# A nanobody against a Methanosarcinales thioredoxin-like protein

The starting design is a 122-residue nanobody (VHH) with no reliably modelled position on its target, a thioredoxin-like fold domain-containing protein from Methanosarcinales. All structures and binding effects here are computed, not measured at the bench.

Target sequence: MDVIVKVFGSDPPCAKCKVAHDIAKKVSERIGEGVVVEKHGALSEEGDKYGIMMTPTVVVNDEIVVVGKAPSEKKLEELIRSKM

Starting design: QVQLQESGGGLVQPGGSLRLSCAASGFTLSIYTLYWVRQAPEKGLEWVSTILSIDDSTYYKDSVKGRFTVSRDNAKNTLYLQMNSLKPEDAAQYYCARGKGGFRRGLEFDYRGQGTQVTVSS

The predicted pose of the binder on its target:
């Protein structure tokens, strides 16, 4: 089963939103198979599911893990691998 | 099996303090986002506080901000809620929870304990 990483950002994307998405992509590429990165708008239908209050927000397997800032690359990788 | 067990509730006077504990078994508490929620009689479940899995950032309902502090002790696999300056409106059954949810409306949890009662009386 894939680990799904959702990055919620503003439209247009803020600077931290771009960084958060880039970090999620880098981590996904380093891990390889089993990780899917999705980009979503904070005001989208998907964002409403989580009650997104700030951008960026990062959700891993339906769990909010980072709010209002870009994640640490190291910590995000460790978290994703712990769910594989 | 995954289990959460709350304790530390009781009867206090307005302005008093309590420290709730939530002992986790069957999973590593430090890698999950955890919630404190509460329910008063004839009311729905109300979000109180969140501690995030990745960096332990904390968030609070506006009415408890500055009075309540969520924390965890990873060595003891235990979540805490320090409640200061308690008010009658804080009286409720308090639960710790793990799961898939937002900060406010629409909370969905895969595990929740039985709760611990907090009573505030004059």
């Amino acid at each position: 089963m894939d680990v799904i990483v959702k990055v919620f950002g503003s439209d247009p994307p803020c600077a931290k939103c771009k960084v958060a998405h880039d970090i999620a992509k880098k981590v996904s590429e380093r891990i390889g198979e089993g990780v899917v990165v999705e980009k979503h708008g904070a005001l989208s239908e998907e964002g409403d599911k989580y009650g997104i209050m700030m951008t960026p927000t990062v959700v891993v397997n339906d769990e909010i893990v980072v709010v209002g800032k870009a994640p640490s690359e190291k910590k995000l990788e460790e978290l994703i691998r712990s769910k594989m | 099996q995954v289990q959460l067990q709350e304790s530390g509730g009781g009867l206090v006077q307005p302005g008093g303090s309590l420290r709730l504990s939530c002992a986790a078994s069957g999973f590593t508490l430090s890698i999950y986002t955890l919630y404190w929620v509460r329910q008063a009689p004839e009311k729905g479940l109300e979000w109180v506080s969140t501690i995030l899995s990745i960096d332990d950032s904390t968030y609070y309902k506006d009415s408890v901000k500055g009075r309540f502090t969520v924390s965890r002790d990873n060595a003891k696999n235990t979540l805490y809620l320090q409640m200061n300056s308690l008010k009658p409106e804080d009286a409720a059954q308090y639960y710790c929870a793990r799961g898939k949810g937002g900060f406010r409306r629409g909370l969905e949890f895969d595990y929740r304990g039985q709760g611990t009662q907090v009573t505030v009386s004059s």

Residues are numbered sequentially along each chain, without an antibody scheme. Target residues are marked as such, and all others belong to the binder. Each candidate is built on, and compared with, the working design, meaning the best so far.

## CDR2, CDR3 and the target strand

Computationally, the binder carrying I54L in CDR2 and G106N in CDR3 compares favorably with the start. It takes up a defined pose, with L54 hydrogen-bonding backbone to backbone with target strand residue V65. L54 also packs against target V65, loop residue P71 and helix residues K75, L76 and L79, and its backbone bonds to that lysine. N106 only grazes target K49. Leucine plausibly suits this largely nonpolar groove between strand and helix, though this candidate does not separate the mutations. Both enter the working design.

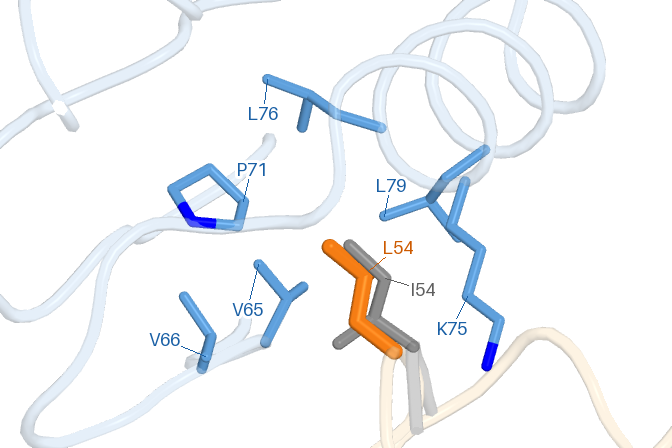
I54L beside target V65, P71, K75, L76 and L79, with the old side chain gray, the new one orange and target residues blue. In every panel, a dashed line is a polar contact in that particular model; some don't hold up in repeat predictions, and the text doesn't count them.

Following L54I and D55K in CDR2 and K100E in CDR3, the binder is expected to bind far less tightly. Its pose becomes uncertain. Besides altering the groove residue, the mutations replace D55's salt bridge to target K69 with a pair of lysines, and put an acid where K100 rested against target D62. Repulsion is a reasonable suspect at both sites. None is kept.

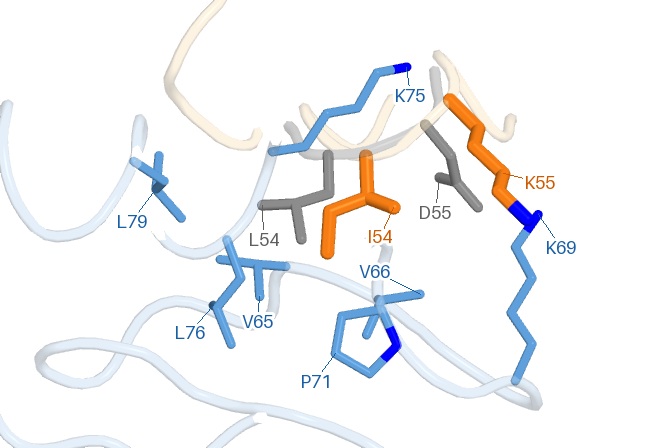
L54I and D55K laid onto the earlier design's pose, near target V65, K69, K75 and L79.

With S53V in CDR2 and K100R in CDR3, predicted binding improves. S53 only skimmed the target, whereas V53 packs against target V65 and L79, probably extending the hydrophobic patch beside L54. R100 lies against target D62 as the lysine did, preserving a positive charge by that acid. Both carry forward.

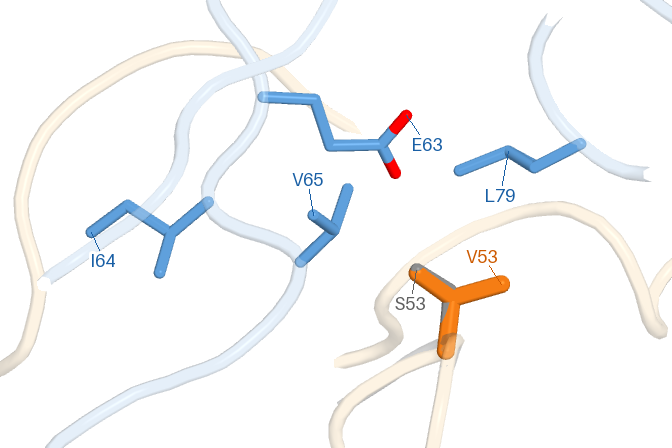
S53V with target E63, I64, V65 and L79.

## CDR1 and its neighboring loops

For T33R in CDR1 and R104I in CDR3, computed affinity is severely compromised. No dependable pose remains. T33 sat against target E63 and hydrogen-bonded both to it and to the backbone of target I64, a close fit that a long arginine may be unable to reproduce. R104 had only brushed target M53, so position 33 is the likelier cause. The candidate is dropped.

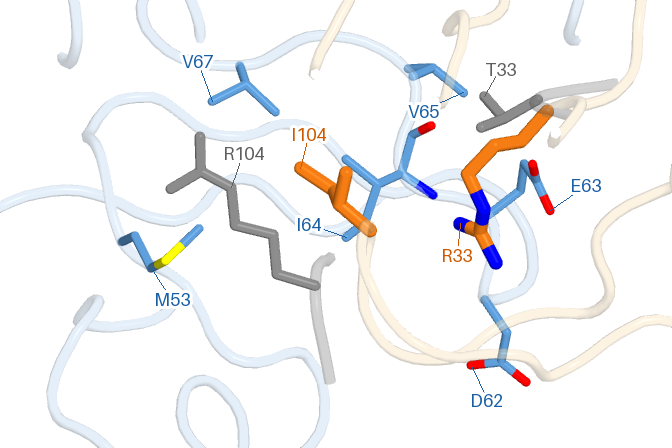
T33R and R104I with target M53, D62, E63 and I64.

In the I31F variant, altered in CDR1, modelled recognition of the target is about the same. F31 keeps the isoleucine's contact with target helix residue S82 and its backbone hydrogen bond to target K83, and also reaches target L79. Meanwhile G101 loses a backbone bond to target D62, perhaps offsetting the added packing. The working design retains I31.

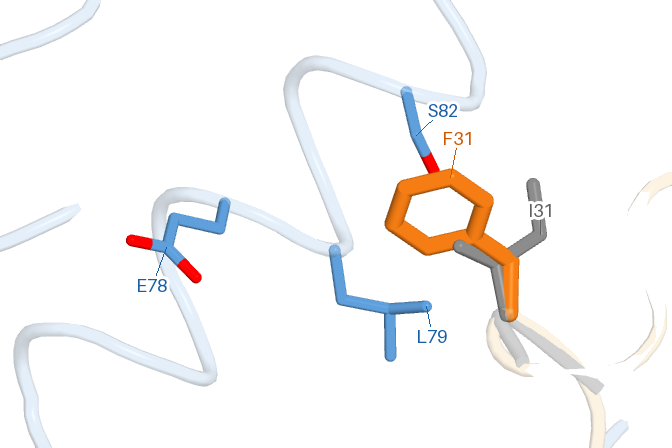
I31F with target E78, L79 and S82.

The read on I31D, L54I and R100F, one in each CDR, is a predicted loss in affinity. D31 lets go of the target helix, and I54 gains target V66 but loses target L79 and the leucine's backbone bonds. F100 spreads over target K49, Y50 and D62, without a charge to complement the acid. New hydrogen bonds from S57 and Y59 accompany lost contacts at D55, G101 and N106. The changes are too widespread to blame on one mutation, and none is adopted.

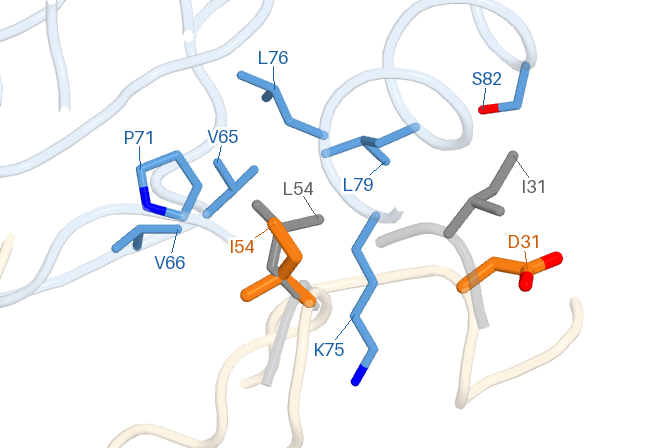
L54I and I31D with target V65, V66, K75, L76, L79 and S82.

## The target loops and the groove

Computationally, the binder carrying R104Y in CDR3 binds better than the working design. The arginine hardly reached target loop residue M53, while the tyrosine packs against it, and aromatic rings generally pair well with methionine. R100 also picks up target Y50, although G101's backbone bond to target D62 disappears. Y104 joins the working design.

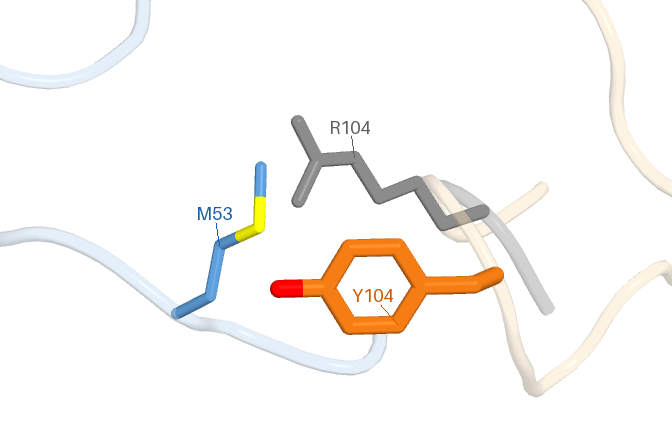
R104Y beside target M53.

Following L54I alone in CDR2, the binder is predicted to hold the target less tightly. Isoleucine keeps the leucine's packing partners and adds target V66, but the backbone bond to target V65 is lost. Elsewhere Y59 gains contacts and R100 leaves target Y50. Because the two side chains are isomers, shape is the likely issue: branching next to the backbone may fit this groove less well. L54 stays.

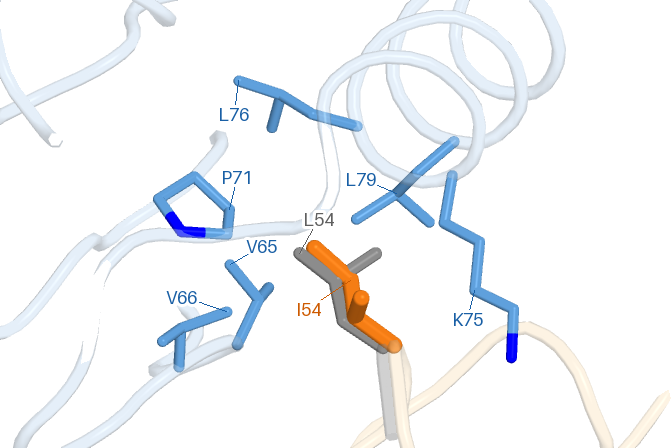
L54I among target V65, V66, K75, L76 and L79.

With L52Y in CDR2 and N106D in CDR3, predicted binding is essentially unaffected. Packing at position 52 shifts along the strand, from target V66 and V67 to target I64, V65 and V67. D106 gives up the asparagine's hydrogen bond to the backbone of target D48, and R100 leaves target Y50. G101 and F103, however, gain backbone bonds to target D62 and Y50, respectively. The exchanges appear to balance, and the working design stands.

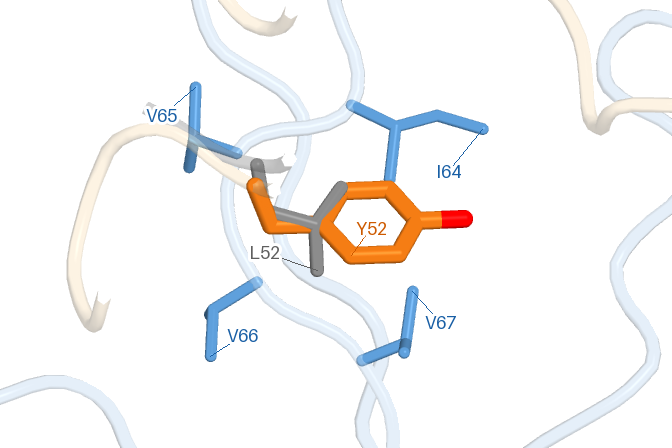
L52Y along target I64, V65, V66 and V67.

For Y35L in CDR1 and R100P in CDR3, computed affinity falls sharply. Position 35 loses its faint touch on target I64. R100 lay against target Y50, albeit near the like charge of target K49, whereas P100 contacts target D62. T33 gains contacts with target E63. These modest shifts do not explain so large a loss, though proline may constrain CDR3 unfavorably. Neither mutation is kept.

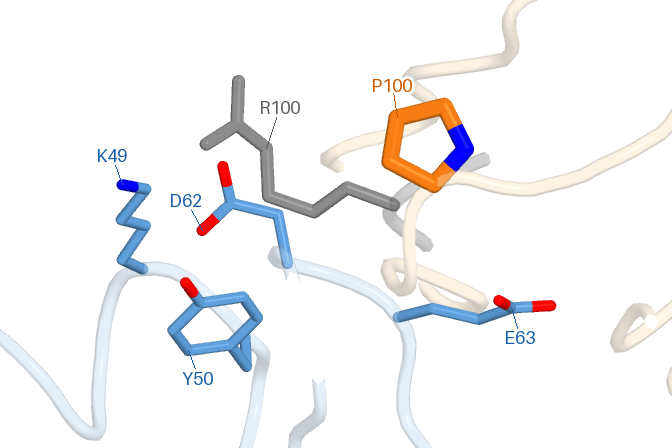
R100P with target K49, Y50, D62 and E63.

In the variant with Y32D, L54F and G102A, one per CDR, modelled recognition is much poorer. The binder no longer settles in a clear position. Y32 had rested on target E63, where aspartate would bring a like charge, and phenylalanine may be too bulky for the leucine's groove. G102 scarcely met target Y50, but its flexibility could matter. All three are discarded.

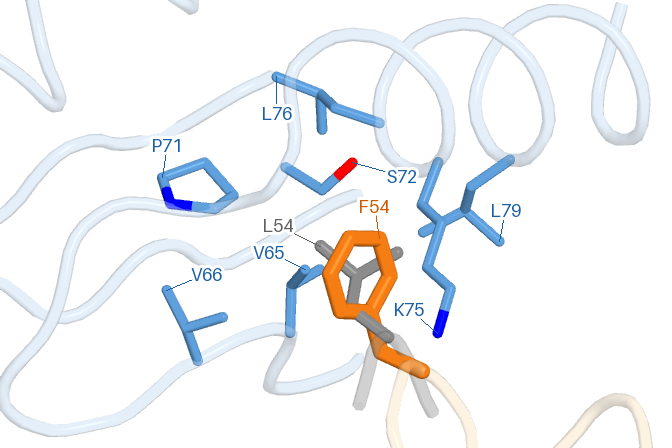
L54F among target V65, P71, K75, L76 and L79.

The read on T33S, L54I and N106G, again one per CDR, is a drop in predicted affinity. S33 preserves the hydrogen bond to the backbone of target I64, while G106 loses the one to target D48 and R100 slips off target Y50. Here I54 keeps both the groove packing and the backbone bond to target V65, so loss of that bond cannot explain every isoleucine result. The working design is unchanged.

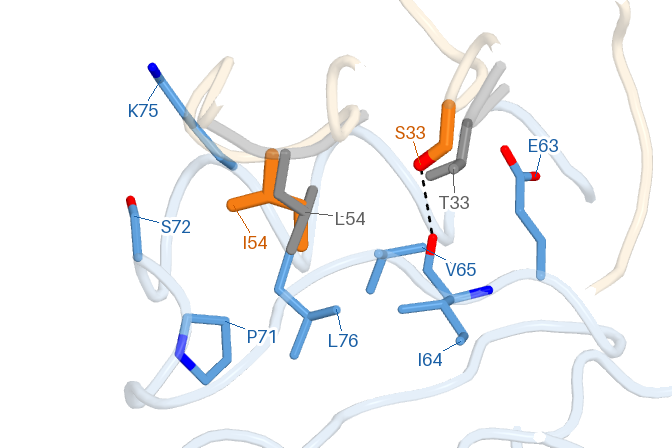
L54I and T33S with target E63, I64, V65, K75 and L76.

Computationally, the binder carrying L54W in CDR2 and G99A in CDR3 compares very unfavorably with the working design. It cannot be placed with confidence. Tryptophan may overfill the space that leucine occupies between target V65 and the helix, as suspected for phenylalanine. G99 made only glancing contact with target E63, but both aromatic candidates also replace a CDR3 glycine, so crowding remains an inference. Neither mutation carries forward.

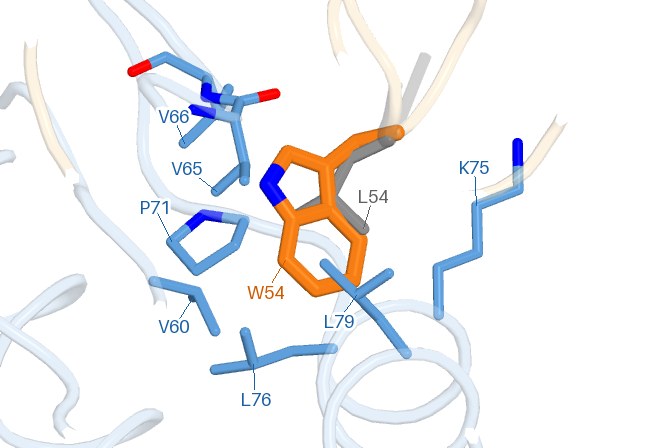
L54W laid onto the earlier design's pose, among target V60, V65, P71, L76 and L79.

## The target helix and the acids D62 and E63

Following I31N and Y32N in CDR1 and N106K in CDR3, the binder is expected to bind more weakly. The asparagines make only light contact, giving up I31's backbone bond to target K83 and Y32's packing against target E63. K106 loses the bond to target D48, and R100 leaves target Y50, although T33 gains contacts with target E63. Small polar side chains may cover this surface poorly, but the CDR3 change could contribute too. The candidate is set aside.

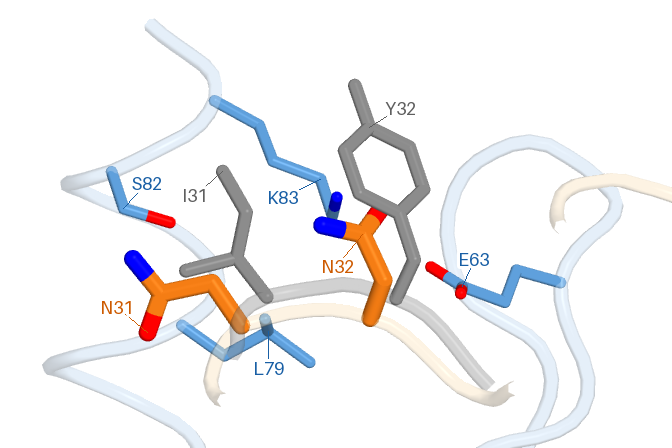
I31N and Y32N with target E63, L79, S82 and K83.

With S30R, I31F and Y32H, all in CDR1, predicted binding improves greatly. S30 had no lasting contact, whereas R30 forms a salt bridge with target helix residue E78. F31 keeps the backbone bond to target K83 and lies across target E78, L79 and S82. H32 packs against target E63 as tyrosine did and adds a hydrogen bond to it, as does the T33 backbone. Since I31F alone made little difference in an earlier design, the gain probably depends on R30, H32 or their interplay with F31. All three enter the working design.

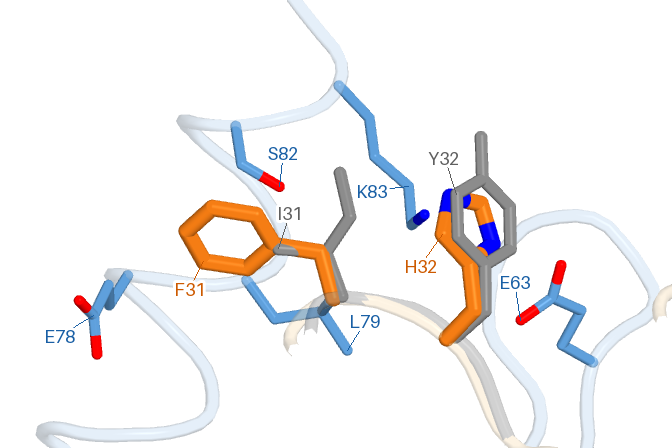
I31F and Y32H with target E63, E78, L79, S82 and K83.

For R100D in CDR3, computed affinity is compromised. Arginine spanned target Y50 and D62, but the shorter aspartate reaches only the latter, setting acid against acid. N106 also loses its bond to the backbone of target D48. Repulsion and reduced reach are plausible causes, and R100 is retained.

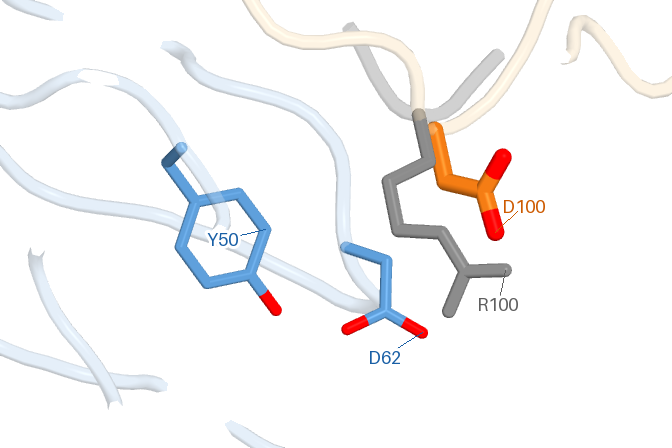
R100D with target Y50 and D62.

## The whole interface

The best design overall carries S30R, I31F, Y32H, S53V, I54L, K100R, R104Y and G106N. It has a confidently modelled interface and is predicted to bind far better than the start.

Final design: QVQLQESGGGLVQPGGSLRLSCAASGFTLRFHTLYWVRQAPEKGLEWVSTILVLDDSTYYKDSVKGRFTVSRDNAKNTLYLQMNSLKPEDAAQYYCARGRGGFYRNLEFDYRGQGTQVTVSS

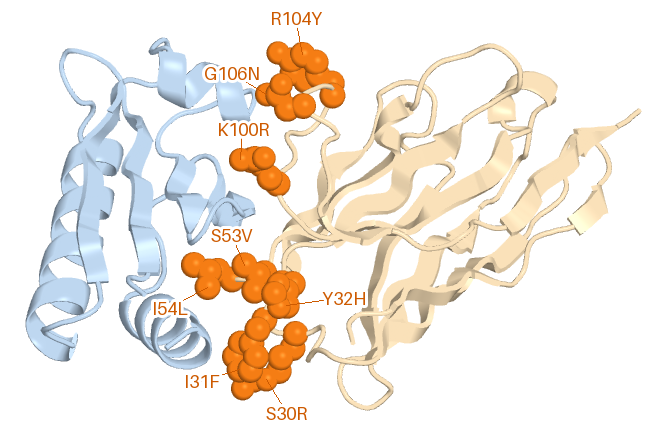
The final complex, with the target pale blue, the binder pale orange and side chains that differ from the start as orange spheres.

The predictions favor a hydrophobic CDR2, with L52 along the target strand and V53 and L54 between strand and helix. Leucine is preferred to isoleucine at 54, while tyrosine appears tolerated at 52. In CDR1 they favor a combination: a cation at 30 for target E78, an aromatic ring at 31 against the helix, a hydrogen-bonding ring at 32 for target E63, and a small hydroxyl side chain at 33 for the strand backbone.

Around this core, D55 pairs with target K69, and the unmutated R98 and R105 pair with target E63 and D48. The favored CDR3 has a long cation at 100 by target Y50 and D62, F103 against target M53 and V67, and an amide at 106 bonding to the backbone of target D48 and K49. Tyrosine is favored over arginine at 104, although it is not among the final design's main contacts.

The predictions argue most directly against isoleucine at 54 and an acid at 100. With less certainty, because these came alongside other mutations, they also disfavor aromatic bulk at 54, small polar residues at 31 and 32, arginine at 33, lysine at 55, proline at 100 and replacement of the glycines at 99 and 102.